A binder at this site on IscX, an Fe-S cluster assembly protein from Anaerolineae, faced two kinds of chemistry side by side. A loop exposed carboxylates, which give up water reluctantly unless offered polar partners, while the adjoining helical surface mixed hydrophobic side chains with charged ones.

Target sequence: MSHQPDCEPLTWEGTHALALALHEAHPQVNLDEVSLEQLRQWVLALPCFVDDPALAHEGLLMAVLREWLEIVLEEAVSR

Starting antibody Fv: VH: QVQLLESGAELARPGASVKLSCKASGYTFTGDSMQWVRQRPGQGLEWIGAIDPKNGNPRYSQKFKGKATLTADTSSSTASMQLSSLASEDSAVYYCARSNLMITYWGQGTSVTVSS VL: DIQMTQSPSSLSASLGGKVTITCKANQDIYGFLAWYQHKPGKGPRLLIYYSSRLQSGISSRFSGSGSGRDYSFSISNLEPEDAATYYCLQSSSRVRTFGGGTKLEIK

Modelled complex:
């Protein structure tokens, strides 16, 4: 009997949690170079992502990008 | 700690080309884009373009396509901008600036003067 | 390229006063707008990012707000050192666009 996965579900509304997961997956990201389509594909590829791909509109993807920016900025200050 | 060391002032004649350089230190050069901005005398800031040093892919504002050529050399952590077919309206201060989505650090600027 | 319209182009104000500068985009930029201070002989300095977030080390006398296409920037309790030119910059597109700038004089 296997009960996988052992992770918290990720949804579009959890933009901070999405950004943390994206940064873990892409720790040296240059956000200047991330298109919204690339961002969408990266979210859909996250192991614990369980939301409807069709709900990813531009405003929602921009909100994820904003949260990711804050992580990158905090990291740059500490390094 | 972050430093962007821009090349020295340039004096050029119309029709010539110049190459400006921006040497970066204090951060991972390939992790951030290098942006280029100019300010003509008495004018506002104009965004020229940006380059991703990781892959050498540039982007330009429509106005500067054909005027500016951006390159990056990861071995020396240096971004460069070549300005071609110089005219008097290209006389300006040119800045390099690092960004990851937004510009957080600017160089001091390089003056280019085009005169006959 | 996204067009940014910044107003006013110049402004005079008294010490201790308050000024407000606006930028309008020709499309939604989703809050991806920063405000910079620029003094002659120096590189620009970041004040506000993502429309309203104060950059580390910047006085809380500077503030920003807005959404969609319409953004505002304010300086309260004006000091002599605030004399400068101020610019907005949109970064919602990978091709950036500055506003035209606002020259602030302190009288």
């Amino acid at each position: 009997m296997s009960h996988q996965p052992d992770c918290e579900p990720l949804t579009w509304e959890g933009t901070h949690a999405l950004a943390l997961a994206l940064h873990e997956a892409h720790p040296q990201v240059n956000l200047d170079e991330v298109s919204l389509e690339q961002l969408r594909q990266w979210v859909l590829a996250l192991p614990c992502f369980v939301d409807d791909p069709a709900l990813a509109h531009e405003g929602l993807l921009m909100a994820v990008l904003r949260e990711w920016l804050e992580i990158v900025l905090e990291e740059a200050v500490s390094r | 700690q972050v430093q962007l060391l821009e090349s020295g002032a340039e004096l050029a004649r119309p029709g010539a080309s110049v190459k400006l350089s921006c040497k970066a230190s204090g951060y991972t050069f390939t992790g951030d884009s290098m942006q280029w901005v100019r300010q003509r005398p008495g004018q506002g800031l104009e965004w020229i373009g940006a380059i991703d040093p990781k892959n050498g892919n540039p982007r330009y504002s429509q106005k500067f396509k054909g005027k500016a050529t951006l390159t990056a050399d990861t071995s020396s952590s240096t971004a460069s901008m070549q300005l071609s077919s110089l005219a008097s309206e290209d006389s300006a201060v040119y800045y390099c600036a690092r960004s990851n989505l937004m510009i957080t650090y600017w160089g001091q600027g390089t003056s280019v003067t085009v005169s006959s | 390229d996204i067009q940014m319209t910044q107003s006013p182009s110049s402004l005079s104000a008294s010490l201790g006063g308050k000024v407000t500068i606006t930028c309008k985009a020709n499309q939604d930029i989703y809050g991806f707008l920063a405000w910079y201070q620029h003094k002659p002989g120096k590189g620009p300095r970041l004040l506000i990012y993502y429309s309203s977030r104060l950059q580390s080390g910047i006085s809380s006398r500077f503030s920003g707000s807005g959404s969609g296409r319409d953004y505002s920037f304010s300086i309260s309790n004006l000091e002599p050192e605030d004399a400068a030119t101020y610019y907005c910059l949109q970064s919602s597109s990978r091709v950036r666009t500055f506003g035209g700038g606002t020259k602030l004089e302190i009288k």

Residues are numbered sequentially along each chain, without a standard antibody scheme. All complexes were modeled, and every binding outcome was predicted from them rather than measured.

## Mutant 1

The first mutant had glutamate in place of heavy-chain Ser99, tyrosine in place of heavy-chain Leu101 and glutamate in place of light-chain Tyr50. Ser99 had hydrogen-bonded to target Asp32, Leu101 had nestled against target Leu31, Leu65 and Leu69, and Tyr50 had lain against target Arg66.

Binding after these replacements was predicted to be far weaker, and no reliable complex emerged. A carboxylate beside target Asp32 or a bulky ring among the leucines could each have been responsible.

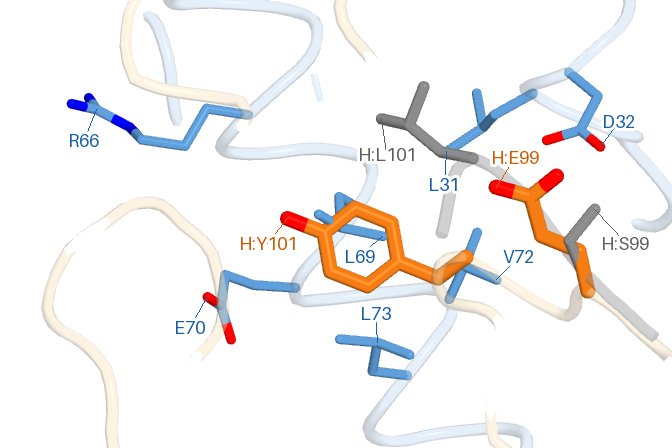
Heavy-chain Tyr101 and Glu99 overlaid on the earlier pose near target Leu31, Asp32 and Leu69, with old side chains gray, new ones orange and target residues blue. Here and below, any dashes link polar atoms that lie close in one sampled model; the discussion ignores those that don't recur across predictions.

## Mutant 2

The heavy chain received asparagine in place of both Asp32 and Asp52, and serine in place of Asn100. The aspartates had grazed target Asn30 and pressed against target Glu33, respectively. Asn100 had hydrogen-bonded to the backbone of target Val29 and Leu31.

This mutant's affinity was estimated to be far lower than that of the running best, and its placement was uncertain. Serine may have been too short to keep those backbone bonds, but no replacement was isolated.

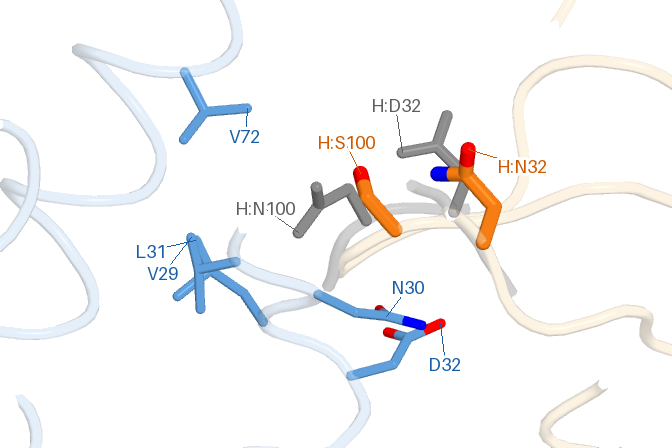
Heavy-chain Ser100 and Asn32 near target Val29, Asn30 and Leu31.

## Mutant 3

Leucine was put in place of heavy-chain Thr104, a CDR-H3 residue that only brushed target Leu73.

The predicted consequence for complex formation was a gain, and this mutant became the running best. Leu104 made no steady contact with the target. Elsewhere, heavy-chain Gly31 gained a backbone hydrogen bond to target Asn30 and heavy-chain Leu101 reached target Val72, while heavy-chain Ser33 lost hydrogen bonds to target Asn30 and Asp32. These contacts did not clearly explain the gain, which may have come through the shape of CDR-H3.

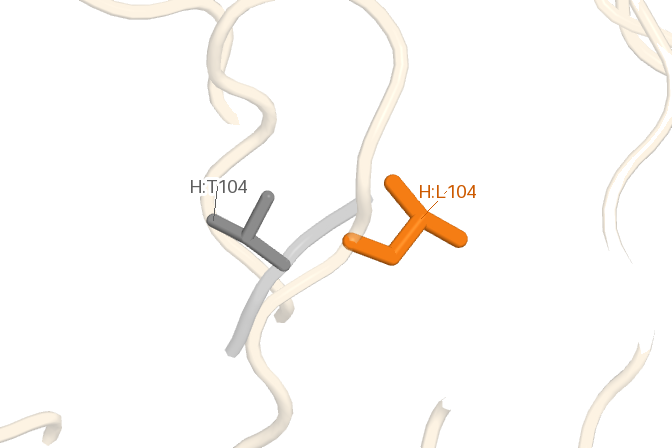
Heavy-chain Leu104, with the old binder overlaid on the new pose and no target residue near enough to draw.

## Mutant 4

The light chain took valine in place of Tyr30 and tyrosine in place of Arg53. Tyr30 had covered target Glu58, Gly59 and Met62, hydrogen-bonding to the glutamate. Arg53 had formed a salt bridge with target Glu70.

With this pair included, the binder was expected to underperform the running best. Val30 reached only target Met62, and Tyr53 merely grazed target Arg66. Either the lost aromatic cover or the lost salt bridge could have accounted for the decline.

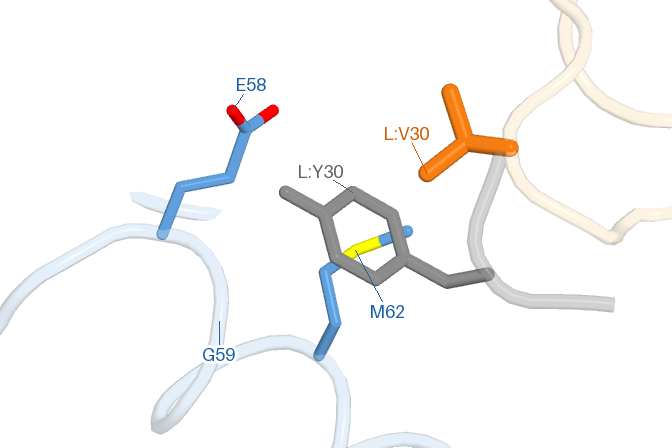
Light-chain Val30 with target Glu58, Gly59 and Met62.

## Mutant 5

Threonine went in place of heavy-chain Ser33, which hydrogen-bonded to target Glu33, and alanine in place of light-chain Ser92, which skimmed target Met62.

When these entered the binder, predicted affinity rose, and both were carried forward. Thr33 hydrogen-bonded to target Asn30 as well as Glu33, Ala92 remained peripheral, and light-chain Arg94 gained a salt bridge to target Glu33. Threonine's methyl group may have helped orient its hydroxyl, although the credit belonged to the pair.

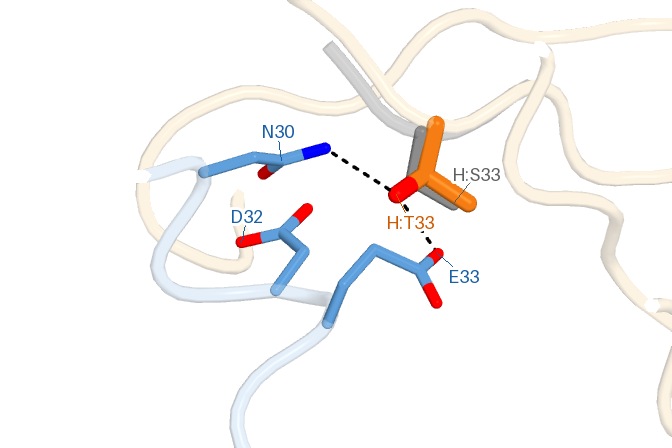
Heavy-chain Thr33 with target Asn30, Asp32 and Glu33.

## Mutant 6

Two arginines that formed salt bridges with target Glu33 were exchanged, with tyrosine in place of heavy-chain Arg59 and lysine in place of light-chain Arg94.

Binding after these replacements was computed to be weaker. Tyr59 hydrogen-bonded to target Glu33, and Lys94 kept a salt bridge while also bonding to that residue's backbone. The glutamate thus retained its partners but had one fewer positive charge beside it, a plausible source of the loss.

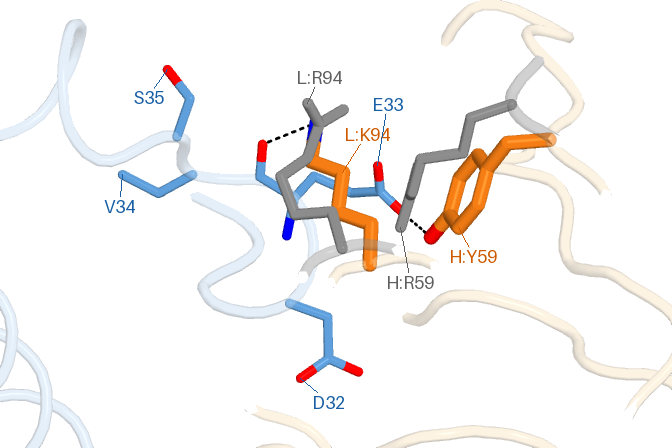
Light-chain Lys94 and heavy-chain Tyr59 near target Asp32 and Glu33.

## Mutant 7

The heavy chain received tyrosine in place of Asp32, which scarcely met target Asn30, and isoleucine in place of Met102. The methionine had rested against target Leu65 and Leu69, with its backbone hydrogen-bonded to target Asp32.

The mutant's estimated affinity was far below that of the running best, and no dependable complex was obtained. Isoleucine branches next to the backbone and may have fitted poorly where flexible methionine had lain.

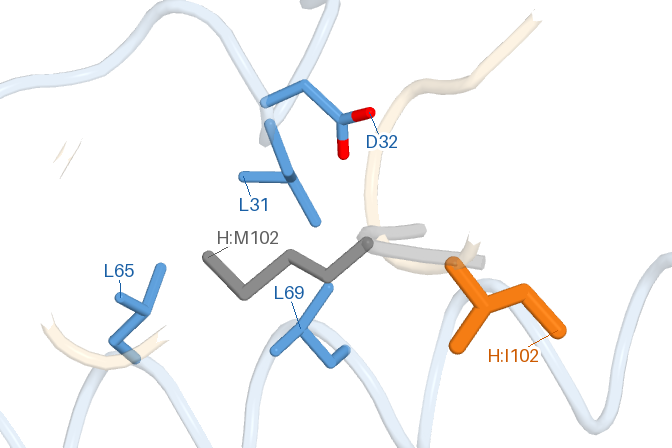
Heavy-chain Ile102 overlaid on the earlier pose near target Asp32, Leu65 and Leu69.

## Mutant 8

The heavy chain took serine in place of Gly31, tyrosine again in place of Asp32, and valine in place of Asn100. The backbone of Gly31 had hydrogen-bonded to target Asn30. The other two lay at the margin, Asn100 by now only brushing target Asp32.

For complex formation, the modeled result was a gain, giving a new running best. All three new residues touched the target only lightly. However, heavy-chain Leu101 shifted from target Val72 and Leu73 toward Leu31, and heavy-chain Ile103 settled against target Leu73, suggesting that CDR-H3 had found a better seat. The tolerance of Tyr32 here also pointed to Ile102 as the likelier problem in mutant 7.

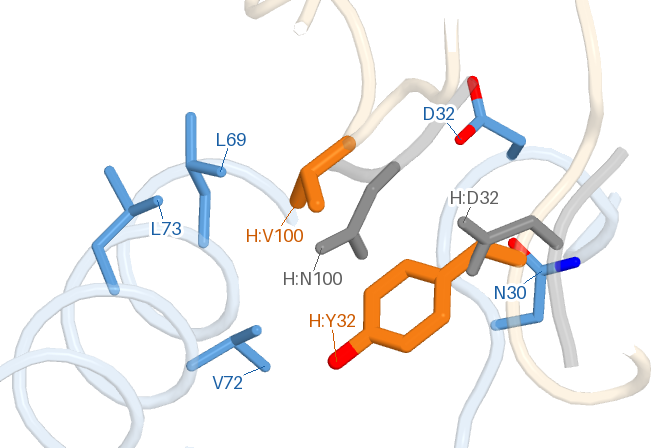
Heavy-chain Val100 and Tyr32 near target Asn30, Asp32, Leu69 and Val72.

## Mutant 9

Asparagine was put in place of heavy-chain Thr33, which hydrogen-bonded to target Asn30 and Glu33. Histidine went in place of light-chain Phe32, which lay across target Met62, Leu65 and Arg66.

With both included, the binder was predicted to fall far short of the running best, and it could not be placed reliably. The amide may have crowded the target loop, or the polar imidazole may have suited the hydrophobic helix face poorly.

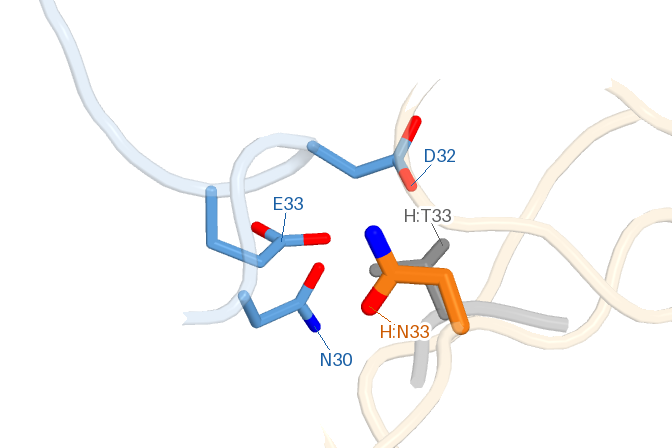
Heavy-chain Asn33 overlaid on the earlier pose beside target Asn30, Asp32 and Glu33.

## Mutant 10

Two heavy-chain positions reverted, with glycine in place of the peripheral Ser31 and serine in place of the hydrogen-bonding Thr33. Asparagine went in place of light-chain Arg53, which paired with target Glu70 but also lay near the like charge of target Arg66.

When these were introduced, predicted affinity held about level, and the running best was retained. Ser33 kept both hydrogen bonds, and heavy-chain Gln35 gained one to target Asp32. The salt bridges from light-chain positions 53 and 94 disappeared. Either small hydroxyl residue apparently served at heavy-chain 33, and removing Arg53 may have shed repulsion along with attraction.

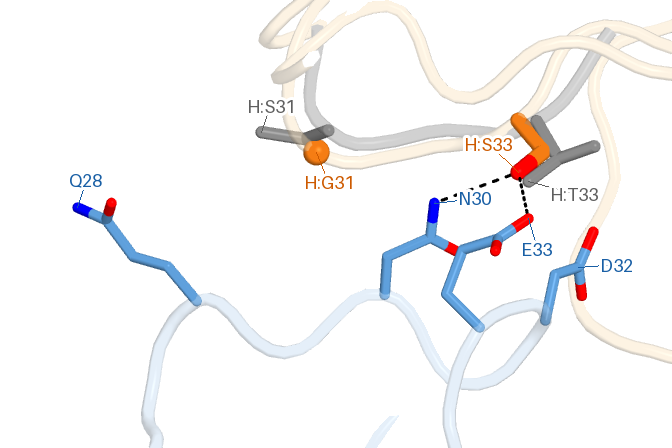
Heavy-chain Ser33 and Gly31 near target Gln28, Asn30, Asp32 and Glu33.

## Mutant 11

Threonine went in place of heavy-chain Leu101, which sat among target Leu31, Leu65 and Leu69 and hydrogen-bonded through its backbone to target Asp32.

Binding after this single replacement was predicted to be far weaker. Thr101 touched target Leu69 and Leu73 but lost the other two leucines and the backbone bond. A shorter, polar side chain probably could not fill the hydrophobic patch or hold CDR-H3 in position.

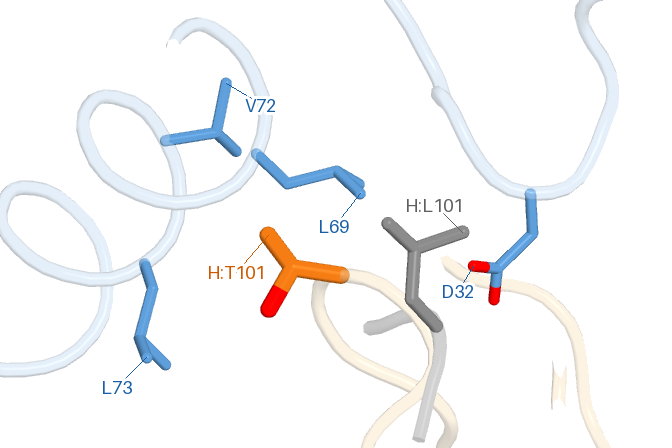
Heavy-chain Thr101 near target Asp32, Leu69, Val72 and Leu73, with the old binder overlaid on the new pose.

## Mutant 12

The heavy chain received arginine in place of Tyr32, asparagine in place of Asp52 and glycine in place of Ser99. The old residues had, in that order, grazed target Asn30, rested against target Glu33 and hydrogen-bonded to target Asp32.

Affinity was estimated to be far lower than that of the running best, with no trustworthy model of the complex. Like mutant 1, this one lacked the Ser99 hydroxyl, a suggestive link, although both carried other replacements.

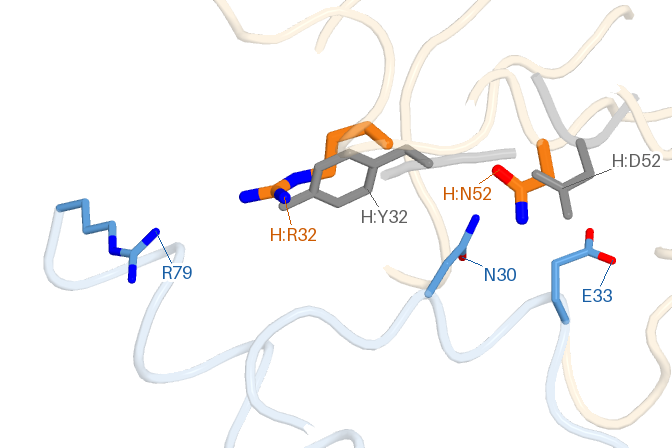
Heavy-chain Asn52 and Arg32 with target Asn30, Glu33 and Arg79.

## Mutant 13

Lysine was put in place of heavy-chain Thr33, which fitted against target Asn30, Asp32 and Glu33. Threonine went in place of light-chain Ala92, at the edge of target Met62.

The computed effect on complex formation was a large loss, and the binder's position was unresolved. Lysine's charge complemented the acidic loop, but its length may have been excessive where serine and threonine had fitted. A contribution from Thr92 could not be excluded.

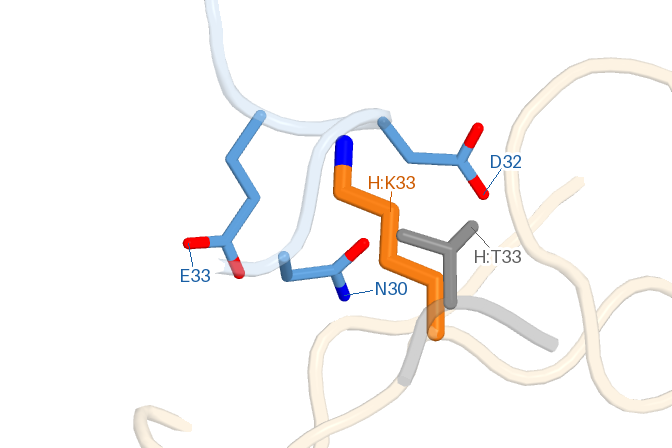
Heavy-chain Lys33 with target Asn30, Asp32 and Glu33.

## Mutant 14

This mutant had isoleucine in place of heavy-chain Leu101, leucine in place of light-chain Phe32 and phenylalanine in place of light-chain Tyr49. Leu101 and Phe32 had both contacted target Leu65, and Tyr49 had leaned on target Leu73.

With these included, the binder was expected to trail the running best by a wide margin. Neither Ile101 nor Leu32 reached target Leu65, Phe49 hardly met target Leu73, and heavy-chain Met102 lost target Leu69. New hydrogen bonds from light-chain Tyr30 and Tyr50 did not compensate. Side-chain shape appeared to matter as well as hydrophobicity.

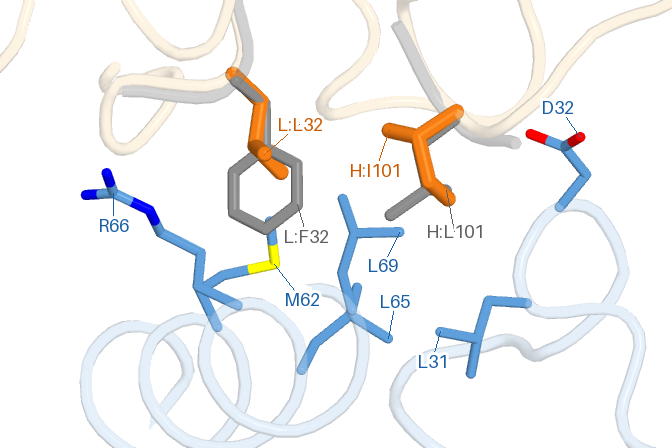
Heavy-chain Ile101 and light-chain Leu32 near target Leu31, Met62, Leu65 and Leu69.

## Mutant 15

Serine went in place of heavy-chain Tyr32, which brushed target Asn30, and histidine in place of light-chain Tyr30, which spanned target Glu58, Gly59 and Met62.

When the pair was introduced, predicted affinity fell, and neither was kept. Ser32 stayed marginal, while His30 lost target Gly59. As in mutant 4, a smaller residue at light-chain 30 covered less of the helix, which probably contributed.

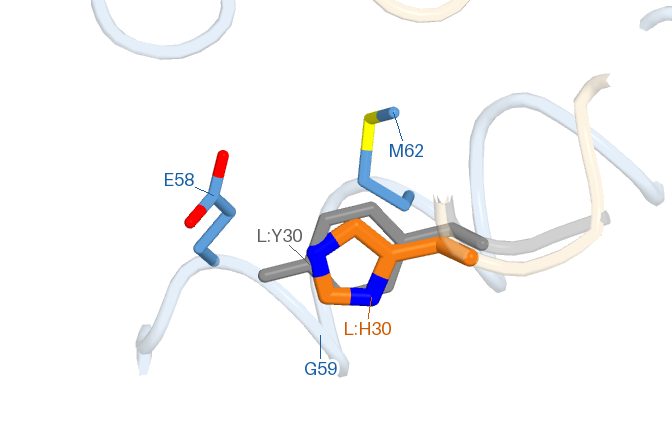
Light-chain His30 with target Glu58, Gly59 and Met62.

## Mutant 16

Asparagine alone was put in place of heavy-chain Asp52, whose carboxylate lay close to that of target Glu33.

Binding after this replacement was predicted to be about the same, so the running best stood. Asn52 kept the contact without the like charge, suggesting that the repulsion had cost little, perhaps because nearby arginines offset it. The losses in mutants 2 and 12 therefore probably involved their other replacements.

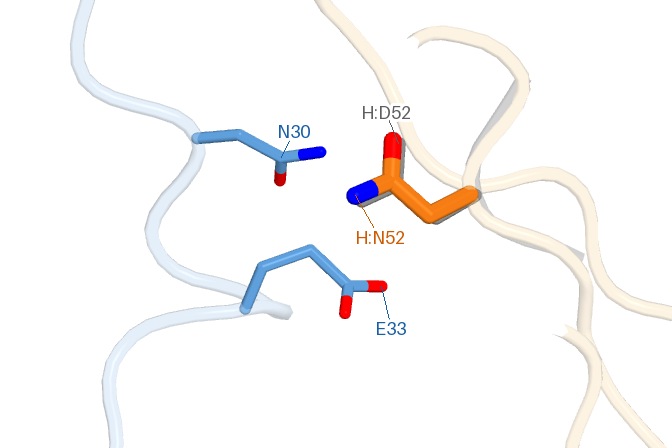
Heavy-chain Asn52 with target Asn30 and Glu33.

## What the predictions favored

The best design overall was mutant 8, predicted to bind far better than the starting antibody and modeled with a confident interface. It had acquired heavy-chain Ser31, Tyr32, Thr33, Val100 and Leu104, and light-chain Ala92.

Final sequence: VH: QVQLLESGAELARPGASVKLSCKASGYTFTSYTMQWVRQRPGQGLEWIGAIDPKNGNPRYSQKFKGKATLTADTSSSTASMQLSSLASEDSAVYYCARSVLMILYWGQGTSVTVSS VL: DIQMTQSPSSLSASLGGKVTITCKANQDIYGFLAWYQHKPGKGPRLLIYYSSRLQSGISSRFSGSGSGRDYSFSISNLEPEDAATYYCLQSASRVRTFGGGTKLEIK

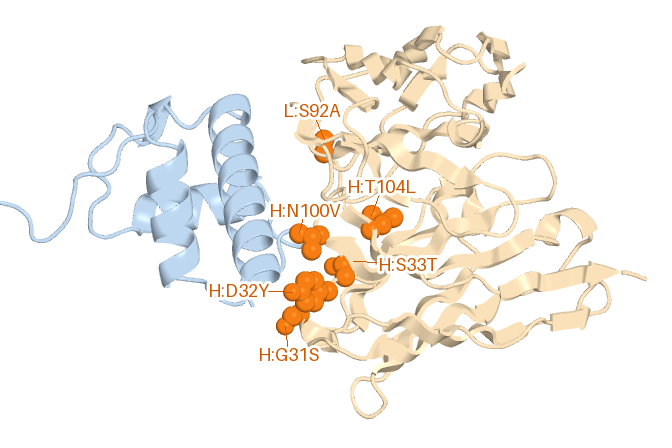
The final complex, with the target pale blue, the binder pale orange and side chains that differ from the start as orange spheres.

On the target's hydrophobic surface, the predictions favored leucine at heavy-chain 101 against Leu31, Leu65 and Leu69, the clearest requirement found. Heavy-chain Met102 and Ile103 extended that cover, with the aromatic light-chain Tyr30, Phe32, Tyr49 and Tyr50 along the helix.

At target Asp32 and Glu33, they favored small hydroxyl residues close in, at heavy-chain 33 and 99, and arginines around them at heavy-chain 59 and light-chain 94 and 96. Most of these preferences rested on combined replacements, and Arg96 was never varied. The charges at heavy-chain 52 and light-chain 53 appeared dispensable.

The models argued against branching next to the backbone at heavy-chain 101 or 102, larger side chains at heavy-chain 33, loss of the hydroxyl at heavy-chain 99, and smaller residues at light-chain 30 or 32. Predicted gains came with modest changes around the main contact residues, which themselves stayed largely intact.